Fitting a helical minibinder to a Gp138 phage protein domain

A protein surface that mixes exposed hydrocarbon with charged groups poses an awkward chemical problem. A binder has to cover the greasy parts while replacing the water it strips from their polar neighbors. The target here, a phage protein Gp138 N-terminal domain-containing protein from Eubacteriales, offered such a site: strands and loops bearing leucine, valine, isoleucine and proline, flanked by acidic residues and arginines.

Target sequence: MRTVGERIGSEFELYQRLTNKVSNDIRVAVPGIIQSFDAGAQTATVQPAIREKIVDPAGNVSDVALPLLLDVPVVFPKAGGFAITFPVKKGDECLVVFGDMCIDGWWSAGGIQNQLEKRRHDLSDGFAILGVSNQPNKVQNYNASNLEIRSLSGGQKIELSDNGINLVGNVRVNGVPIHEI

Starting binder, 66 residues: ESPYRRRRRRRQKQAFAEQLAEEALRGNYSPEQLRALLEHYFPQYSDDEDFEEFFELFREYYRRYQ

Backbone model:
């Protein structure tokens, strides 16, 4: 029979393992790569960009790609009657954030909805937040002192500073090119 | 359960089966490994009928990719 000290230590190890399992099994967020975009639904198919280590019943460890995430709502900034939208393309990078609860009812109908399934932190309940990049895919040659809304090349931009608004590139008003005034 | 949710679950399993079959061209997955992966990623859709459907999809895709 174990001593009191050995029993207490064994129980502490059990609680630690249970706590670690709960923490490790909860999905929060993962970087992803857009595979396709449904412009009508404003959803994407996303490949999570980090493989998961899986231990099989025999104790072998492997690095497994997460399943493709289907019908992932894409997040555009939208509030107050205004939106900023993007021509989402294959290869664009995002952060997928996983909801606490089944979002199916909310996604289809809006408003306040009941959970249609009892899943939690599930791969089916992600939202794709655009604009997350790794080091190879940083925005190049941007102005760190002023706000820029720009093409990634920098040839077309709206620049806002305390000194004004600077428009660079091929500027049109109602489709009509601006020539020097 | 709504037909929309059932169709969505089937699409998710099909996509995963295809993904695993493509990866298996360099190695192999045993039926036990495939069941463990299905249970891990789709715990709500991993009963015996779900696994049999998933395994048939995996084998169909794997044959196509050879």
């Amino acid at each position: 029979m174990r001593t009191v000290g050995e029993r207490i230590g064994s129980e502490f190890e059990l609680y630690q393992r249970l706590t670690n399992k709960v923490s490790n099994d909860i999905r929060v967020a993962v970087p992803g790569i857009i595979q396709s975009f449904d412009a009508g639904a404003q959803t994407a198919t996303v490949q999570p960009a980090i493989r998961e280590k899986i231990v099989d019943p025999a104790g072998n460890v492997s690095d497994v790609a997460l399943p493709l995430l289907l019908d992932v709502p894409v997040v555009f900034p939208k509030a107050g009657g205004f939106a900023i939208t993007f021509p989402v393309k294959k290869g664009d990078e995002c952060l997928v954030v996983f909801g606490d609860m089944c979002i199916d009812g909310w996604w289809s109908a809006g408003g306040i909805q009941n959970q249609l399934e009892k899943r939690r932190h599930d791969l089916s309940d992600g939202f794709a937040i655009l604009g997350v990049s790794n080091q190879p895919n940083k925005v190049q040659n941007y102005n760190a002192s002023n706000l820029e809304i720009r093409s990634l090349s920098g040839g077309q931009k709206i620049e806002l500073s305390d000194n004004g608004i600077n428009l660079v590139g091929n500027v049109r008003v109602n489709g009509v090119p601006i020539h020097e005034i | 359960e709504s037909p929309y949710r059932r169709r969505r679950r089937r699409r998710q399993k099909q996509a995963f089966a295809e993904q695993l079959a493509e990866e298996a061209l360099r190695g192999n997955y045993s039926p036990e490994q495939l069941r463990a992966l299905l249970e891990h990623y789709f715990p709500q859709y991993s009963d015996d009928e779900d696994f049999e459907e998933f395994f048939e999809l995996f084998r169909e895709y794997y044959r196509r990719y050879q």

The structures and all effects on binding came from computer prediction, and none was measured. Each variant was built on the baseline, meaning the best design so far, and compared with it.

The first variant, Q12->M/K13->M/L38->Q/Y41->F, improved predicted binding and became the baseline. In the binder's helix 1, Q12 had hydrogen bonded to target S124, whereas methionine packed against target L69, L70, L123 and S124, a largely greasy pocket suited to its flexible chain. In helix 2, F41 gave up tyrosine's hydrogen bond to target E52 and its contacts with target R27 and L123, but stayed against E52, L66 and P67. Positions 13 and 38 made no lasting contact. The new packing at 12 was a plausible source of the gain, though no mutation was tested alone.

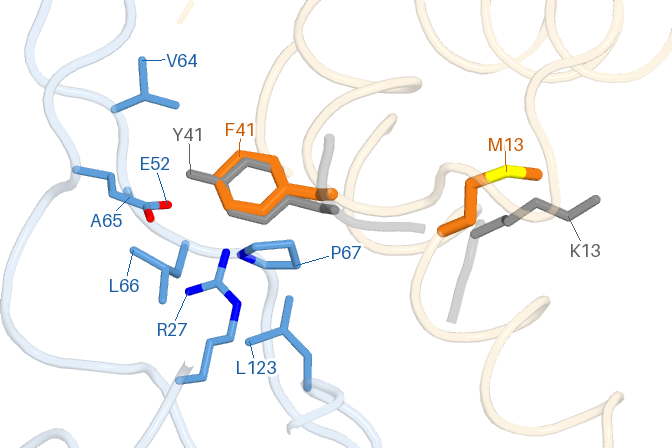
Y41->F and K13->M with target R27, E52, L66, P67 and L123, showing old side chains in gray, new ones in orange and target residues in blue. Throughout, dashed lines are the polar contacts of just the one model drawn; only those that persist from model to model count as bonds in the text.

With R11->W/F16->L/Q19->I/Q33->Y, predicted binding fell sharply, and the binder could not be placed reliably. In helix 1, R11 had formed a salt bridge with target D71, F16 had rested on target P67, and Q19 had hydrogen bonded to the backbone of target L66 and L68. Q33, in helix 2, had bonded to target D56. Isoleucine's side chain cannot form hydrogen bonds, but that was only one of several possible causes.

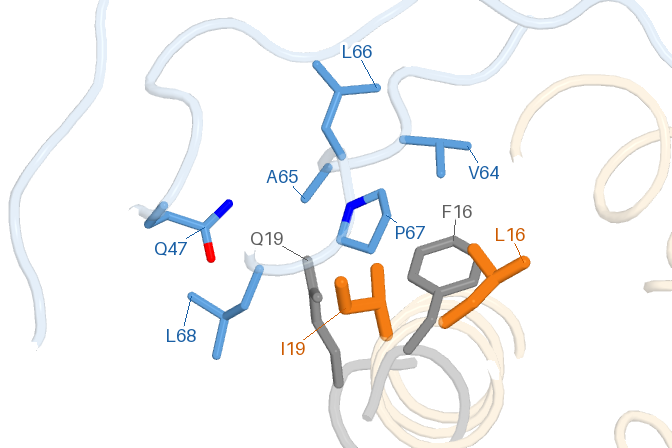
Q19->I and F16->L with target Q47, L66, P67 and L68.

S2->R/G27->Q was superior by the score and was carried forward. S2, at the start of helix 1, had only grazed target S108, and neither new residue held a steady contact, including Q27 in the loop between the helices. The contacts did not explain this gain.

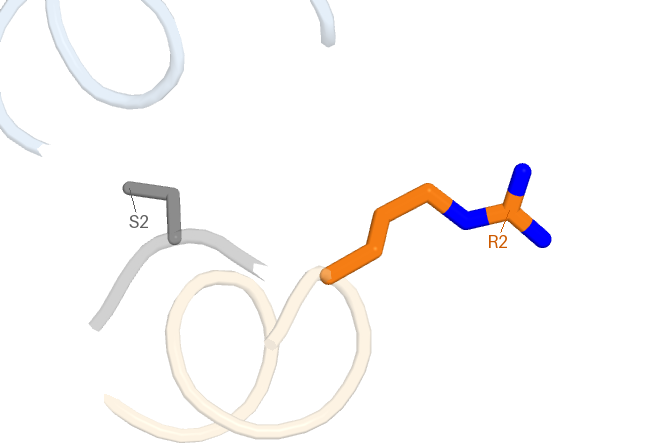
S2->R, with the old binder overlaid on the new pose and no target residue near enough to draw.

Next came R8->V/R11->V/H40->L/F41->L, which was far inferior by the score and gave no dependable complex. R8, in helix 1, had paired with target D104 and D125 and bonded to the backbone of target D71 and S124. H40, in helix 2, had hydrogen bonded to target E52. Valine and leucine could replace neither these bonds nor the salt bridge from R11, and the ring at 41 disappeared as well.

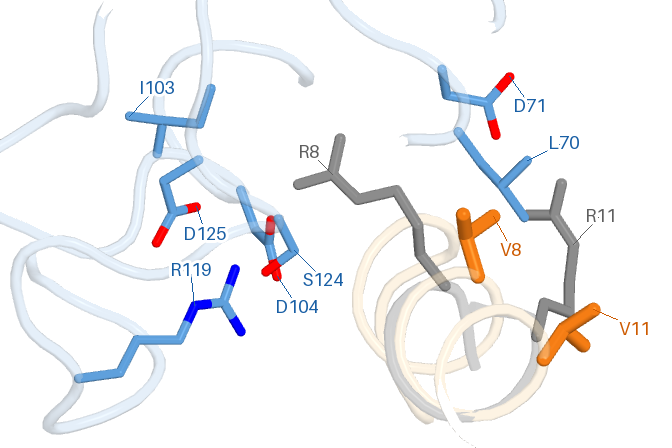
R8->V and R11->V with target L70, D71, D104, S124 and D125.

The helix 1 pair R6->H/F16->V greatly reduced predicted binding, leaving the binder's position uncertain. R6 had merely brushed target E117, while F16 had lain on target P67. Aromatic rings stack well on proline, and valine is both shorter and a poorer helix former, so position 16 was the likelier cause.

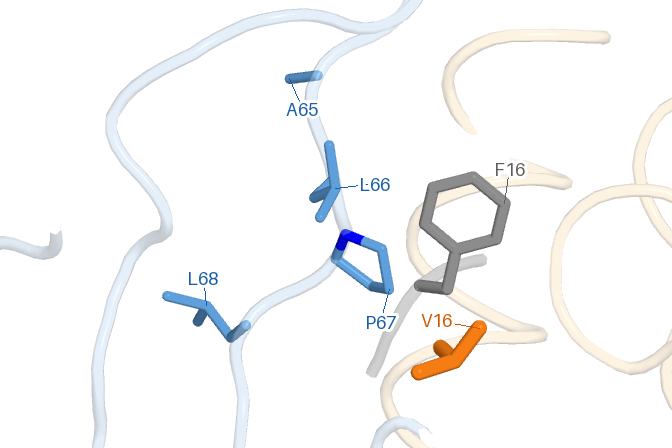
F16->V with target A65, L66, P67 and L68.

Y4->H/R6->N left predicted binding essentially unchanged, and the baseline stayed. Early in helix 1, Y4 had been at the fringe of target D71, and histidine found no regular partner. N6 gained a hydrogen bond to target D104 and packed on target E117, to no net benefit. Arginine seemed dispensable at 6, which added to the suspicion of F16->V.

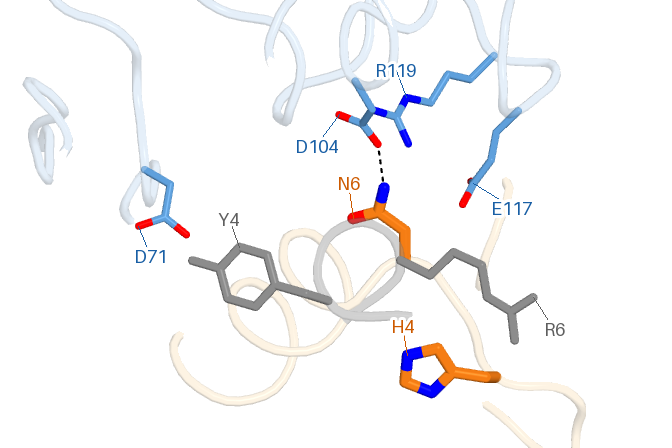
R6->N and Y4->H with target D71, D104, E117 and R119.

For Q19->N/F41->L, predicted binding dropped steeply and no convincing pose emerged. Asparagine keeps glutamine's amide but is one carbon shorter, perhaps too short to reach the backbone of target L66 and L68. Leucine keeps phenylalanine's greasiness but lacks the flat face that had covered target L66 and P67. Either conservative change could have been responsible.

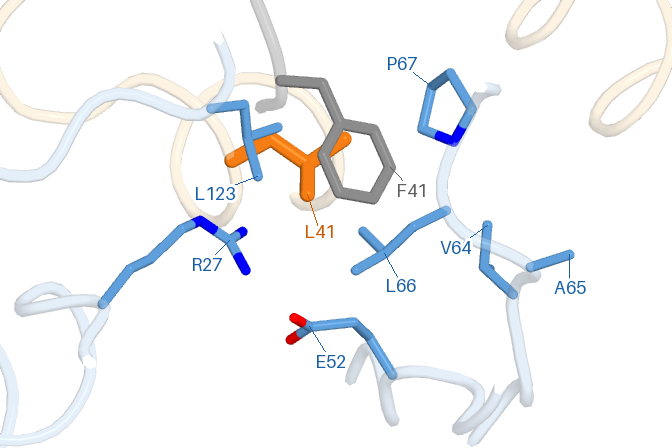
F41->L with target E52, V64, L66, P67 and L123.

Two mutations in helix 2, E32->S/L37->I, improved predicted binding and entered the baseline. E32 had hardly reached target P57, but serine hydrogen bonded to target D56, and the swap removed a negative charge near that acid. I37 packed on target I54 and V64, as leucine had. Binder residues Q33, A36 and F41 also picked up contacts with target N60, D56 and I54, respectively, suggesting that the helix sat more snugly against the strands.

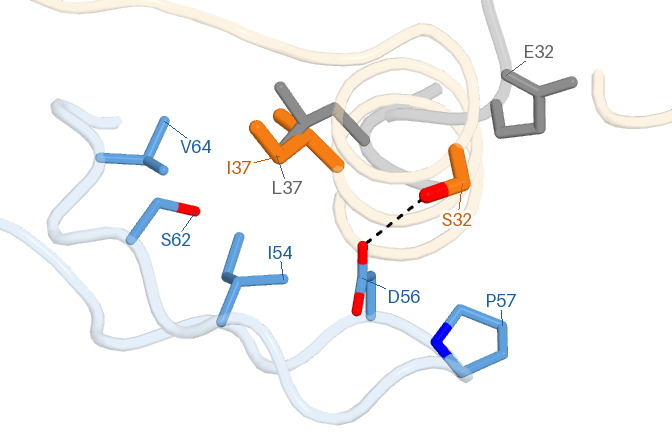
L37->I and E32->S with target I54, D56, P57 and V64.

M12->Q/S32->E/H40->Y proved far inferior by the score. Q12 bonded to the backbone of target L68 and L70 and still touched L69, but lost methionine's packing on target L70, L123 and S124. E32 gave up serine's bond to target D56. Y40 preserved histidine's hydrogen bond to target E52 and its contact with target I54, so the two reversions looked more suspect. New hydrogen bonds at 12 apparently did not make up for what was lost.

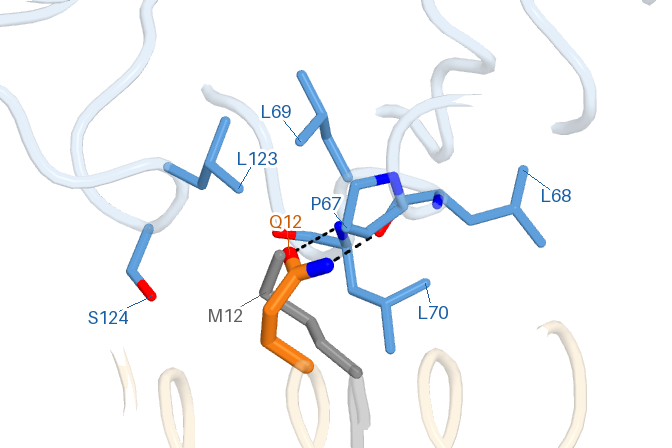
M12->Q with target L68, L69, L70, L123 and S124.

Predicted binding was much reduced by Y4->M/R8->I/L20->E/A36->V, and the complex became uncertain. In helix 1, Y4 had held no steady contact and L20 had just skimmed target V64, while A36 in helix 2 had sat against target D56. The clearest loss was R8, since isoleucine could supply neither its salt bridge to target D104 nor its bond to the backbone of target S124. The other mutations may have contributed.

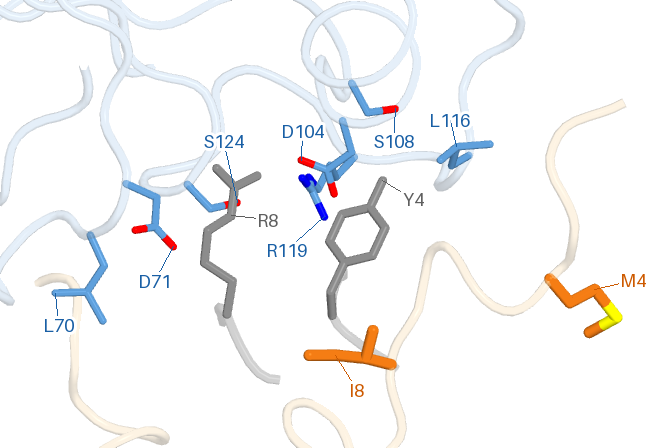
R8->I and Y4->M, overlaid on the earlier design's pose, with target D71, D104, R119 and S124.

A15->L/N28->P/Y29->F came out superior by the score and became the baseline. In the preceding design, A15 in helix 1 had made no consistent contact, whereas the longer leucine reached target L70, a natural hydrophobic match. In the loop, P28 stayed clear of the target and F29 only grazed target S62 and V64. Nearby, the binder's Q27 gained a hydrogen bond to the backbone of target D63. Added packing and a stiffer loop could both have helped.

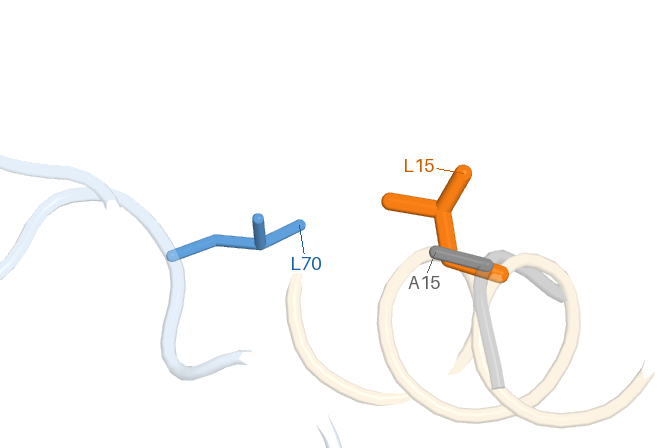
A15->L with target L70.

L15->M/A36->E/F41->I cut predicted binding substantially. M15 still touched target L70 and added L68, and E36 added target I54, although it put an acid beside target D56. The striking change was at 41. Phenylalanine had by then spanned target E52, I54, V64, L66, P67 and L123, and isoleucine retained only P67. The binder's M12 also lost target L69. Hydrophobicity alone seemed insufficient at 41 without the ring's reach.

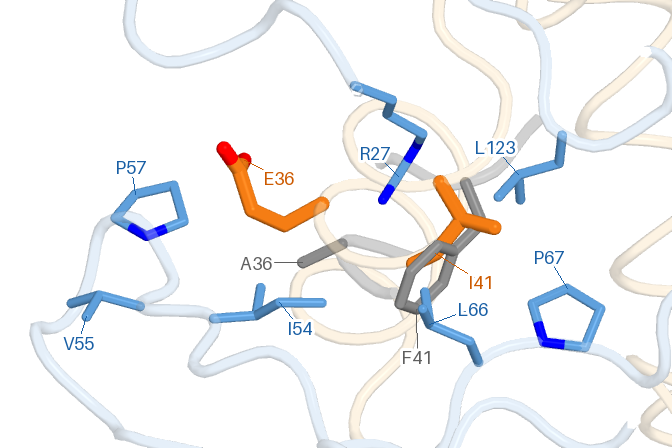
F41->I and A36->E with target I54, P57, L66, P67 and L123.

In helix 1, R8->E/R9->A was inferior by the score. R8 had paired with target D104, and R9 with target E117 and D122, and both had packed on target S124. Neither replacement kept a stable contact. Although both arginines had been close to the like charge of target R119, the surrounding acids probably made positive charge the better fit.

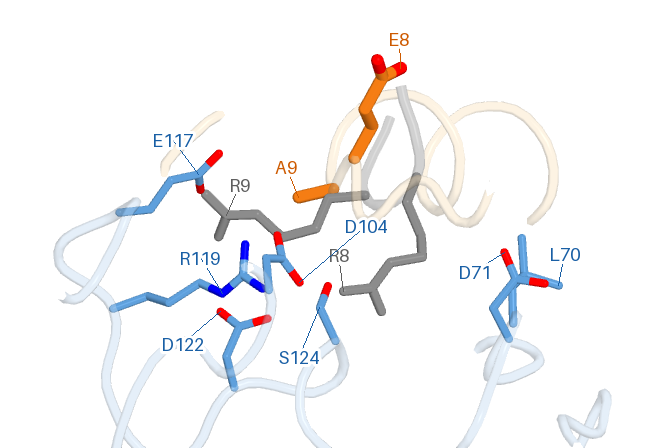
R8->E and R9->A with target D71, D104, E117, R119, D122 and S124.

A large reduction in predicted binding followed R5->Y/F41->R. In helix 1, tyrosine packed on target D104, L116 and E117, where arginine had made only glancing contact. R41 formed a salt bridge with target E52 and bonded to the backbone of target V64 and A65, but lost the packing on I54 and V64 and came near target R27. Placing a charge among greasy residues and next to another arginine probably cost more than the new bonds returned.

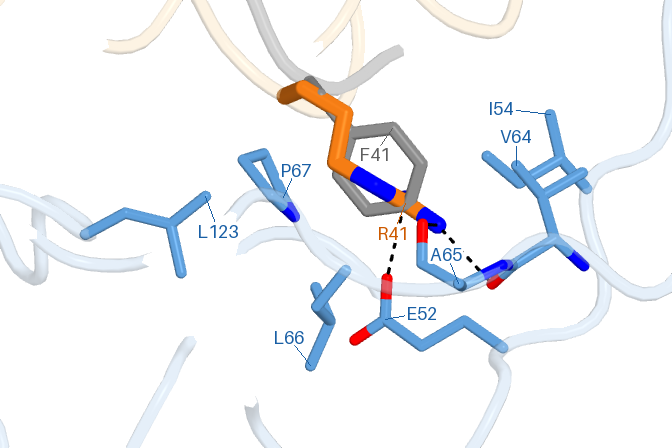
F41->R with target E52, I54, V64, A65, L66 and P67.

R6->N/Q19->F/S32->H/A36->M scored far below the baseline. N6, tolerated earlier, made only faint contacts. Q19 had hydrogen bonded to target Q47 and the backbone of L66 and L68, whereas phenylalanine simply leaned on target A65. H32 traded the bond to target D56 for packing on P57, and M36 touched both. The lost hydrogen bonds, especially at 19, offered the most likely explanation.

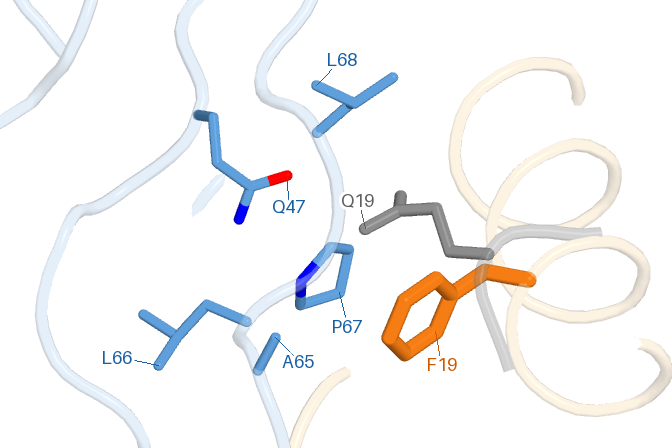
Q19->F with target Q47, A65, L66, P67 and L68.

With L20->Y/H40->F/F41->H, predicted binding was greatly reduced and no trustworthy pose remained. L20 had been marginal to the interface. Phenylalanine at 40 could not hydrogen bond to target E52, and histidine at 41 offered a smaller, more polar ring to the patch around target L66 and P67. Exchanging the order of these neighboring rings may have mismatched both.

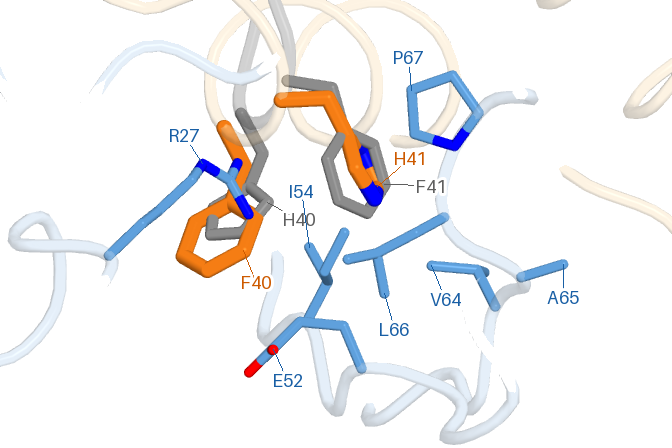
F41->H and H40->F with target E52, I54, V64, L66 and P67.

The best design overall was the baseline established by A15->L/N28->P/Y29->F, which also carried Q12->M/K13->M/L38->Q/Y41->F, S2->R/G27->Q and E32->S/L37->I. It was far superior to the start by the score, and its interface was predicted with confidence.

Final binder: ERPYRRRRRRRMMQLFAEQLAEEALRQPFSPSQLRAIQEHFFPQYSDDEDFEEFFELFREYYRRYQ

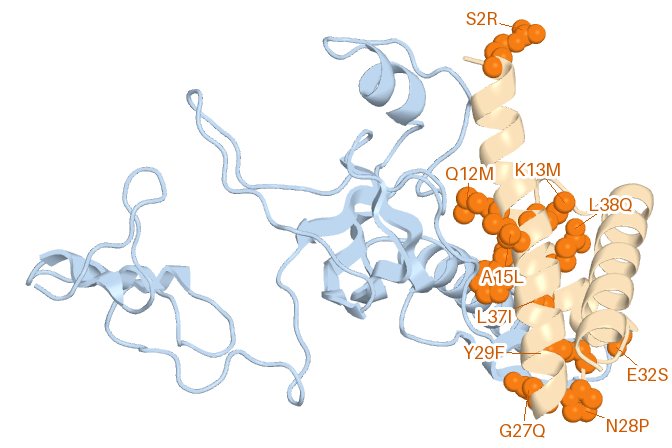
The whole final complex, with the target in pale blue, the binder in pale orange and side chains that differ from the start as orange spheres.

For this target, the predictions favored a hydrophobic center with well-placed polar groups around it, though all the evidence came from mutations made in groups. The center called for phenylalanine at binder position 41 across target I54, V64, L66, P67 and L123, and another at 16 on P67. Methionine at 12 and leucine at 15 covered the region around target L70, and an aliphatic residue at 37 covered target I54 and V64.

Around that center, the favored designs had glutamine at 19 to reach the backbone of target L66 and L68, arginines at 8 and 9 for target D104, E117 and D122, histidine at 40 for target E52, and small residues, serine at 32 and alanine at 36, beside target D56. The predictions argued against aliphatic replacements for either phenylalanine, histidine or arginine at 41, a shorter or nonpolar residue at 19, removal of the positive charge at 8, and acids facing target D56.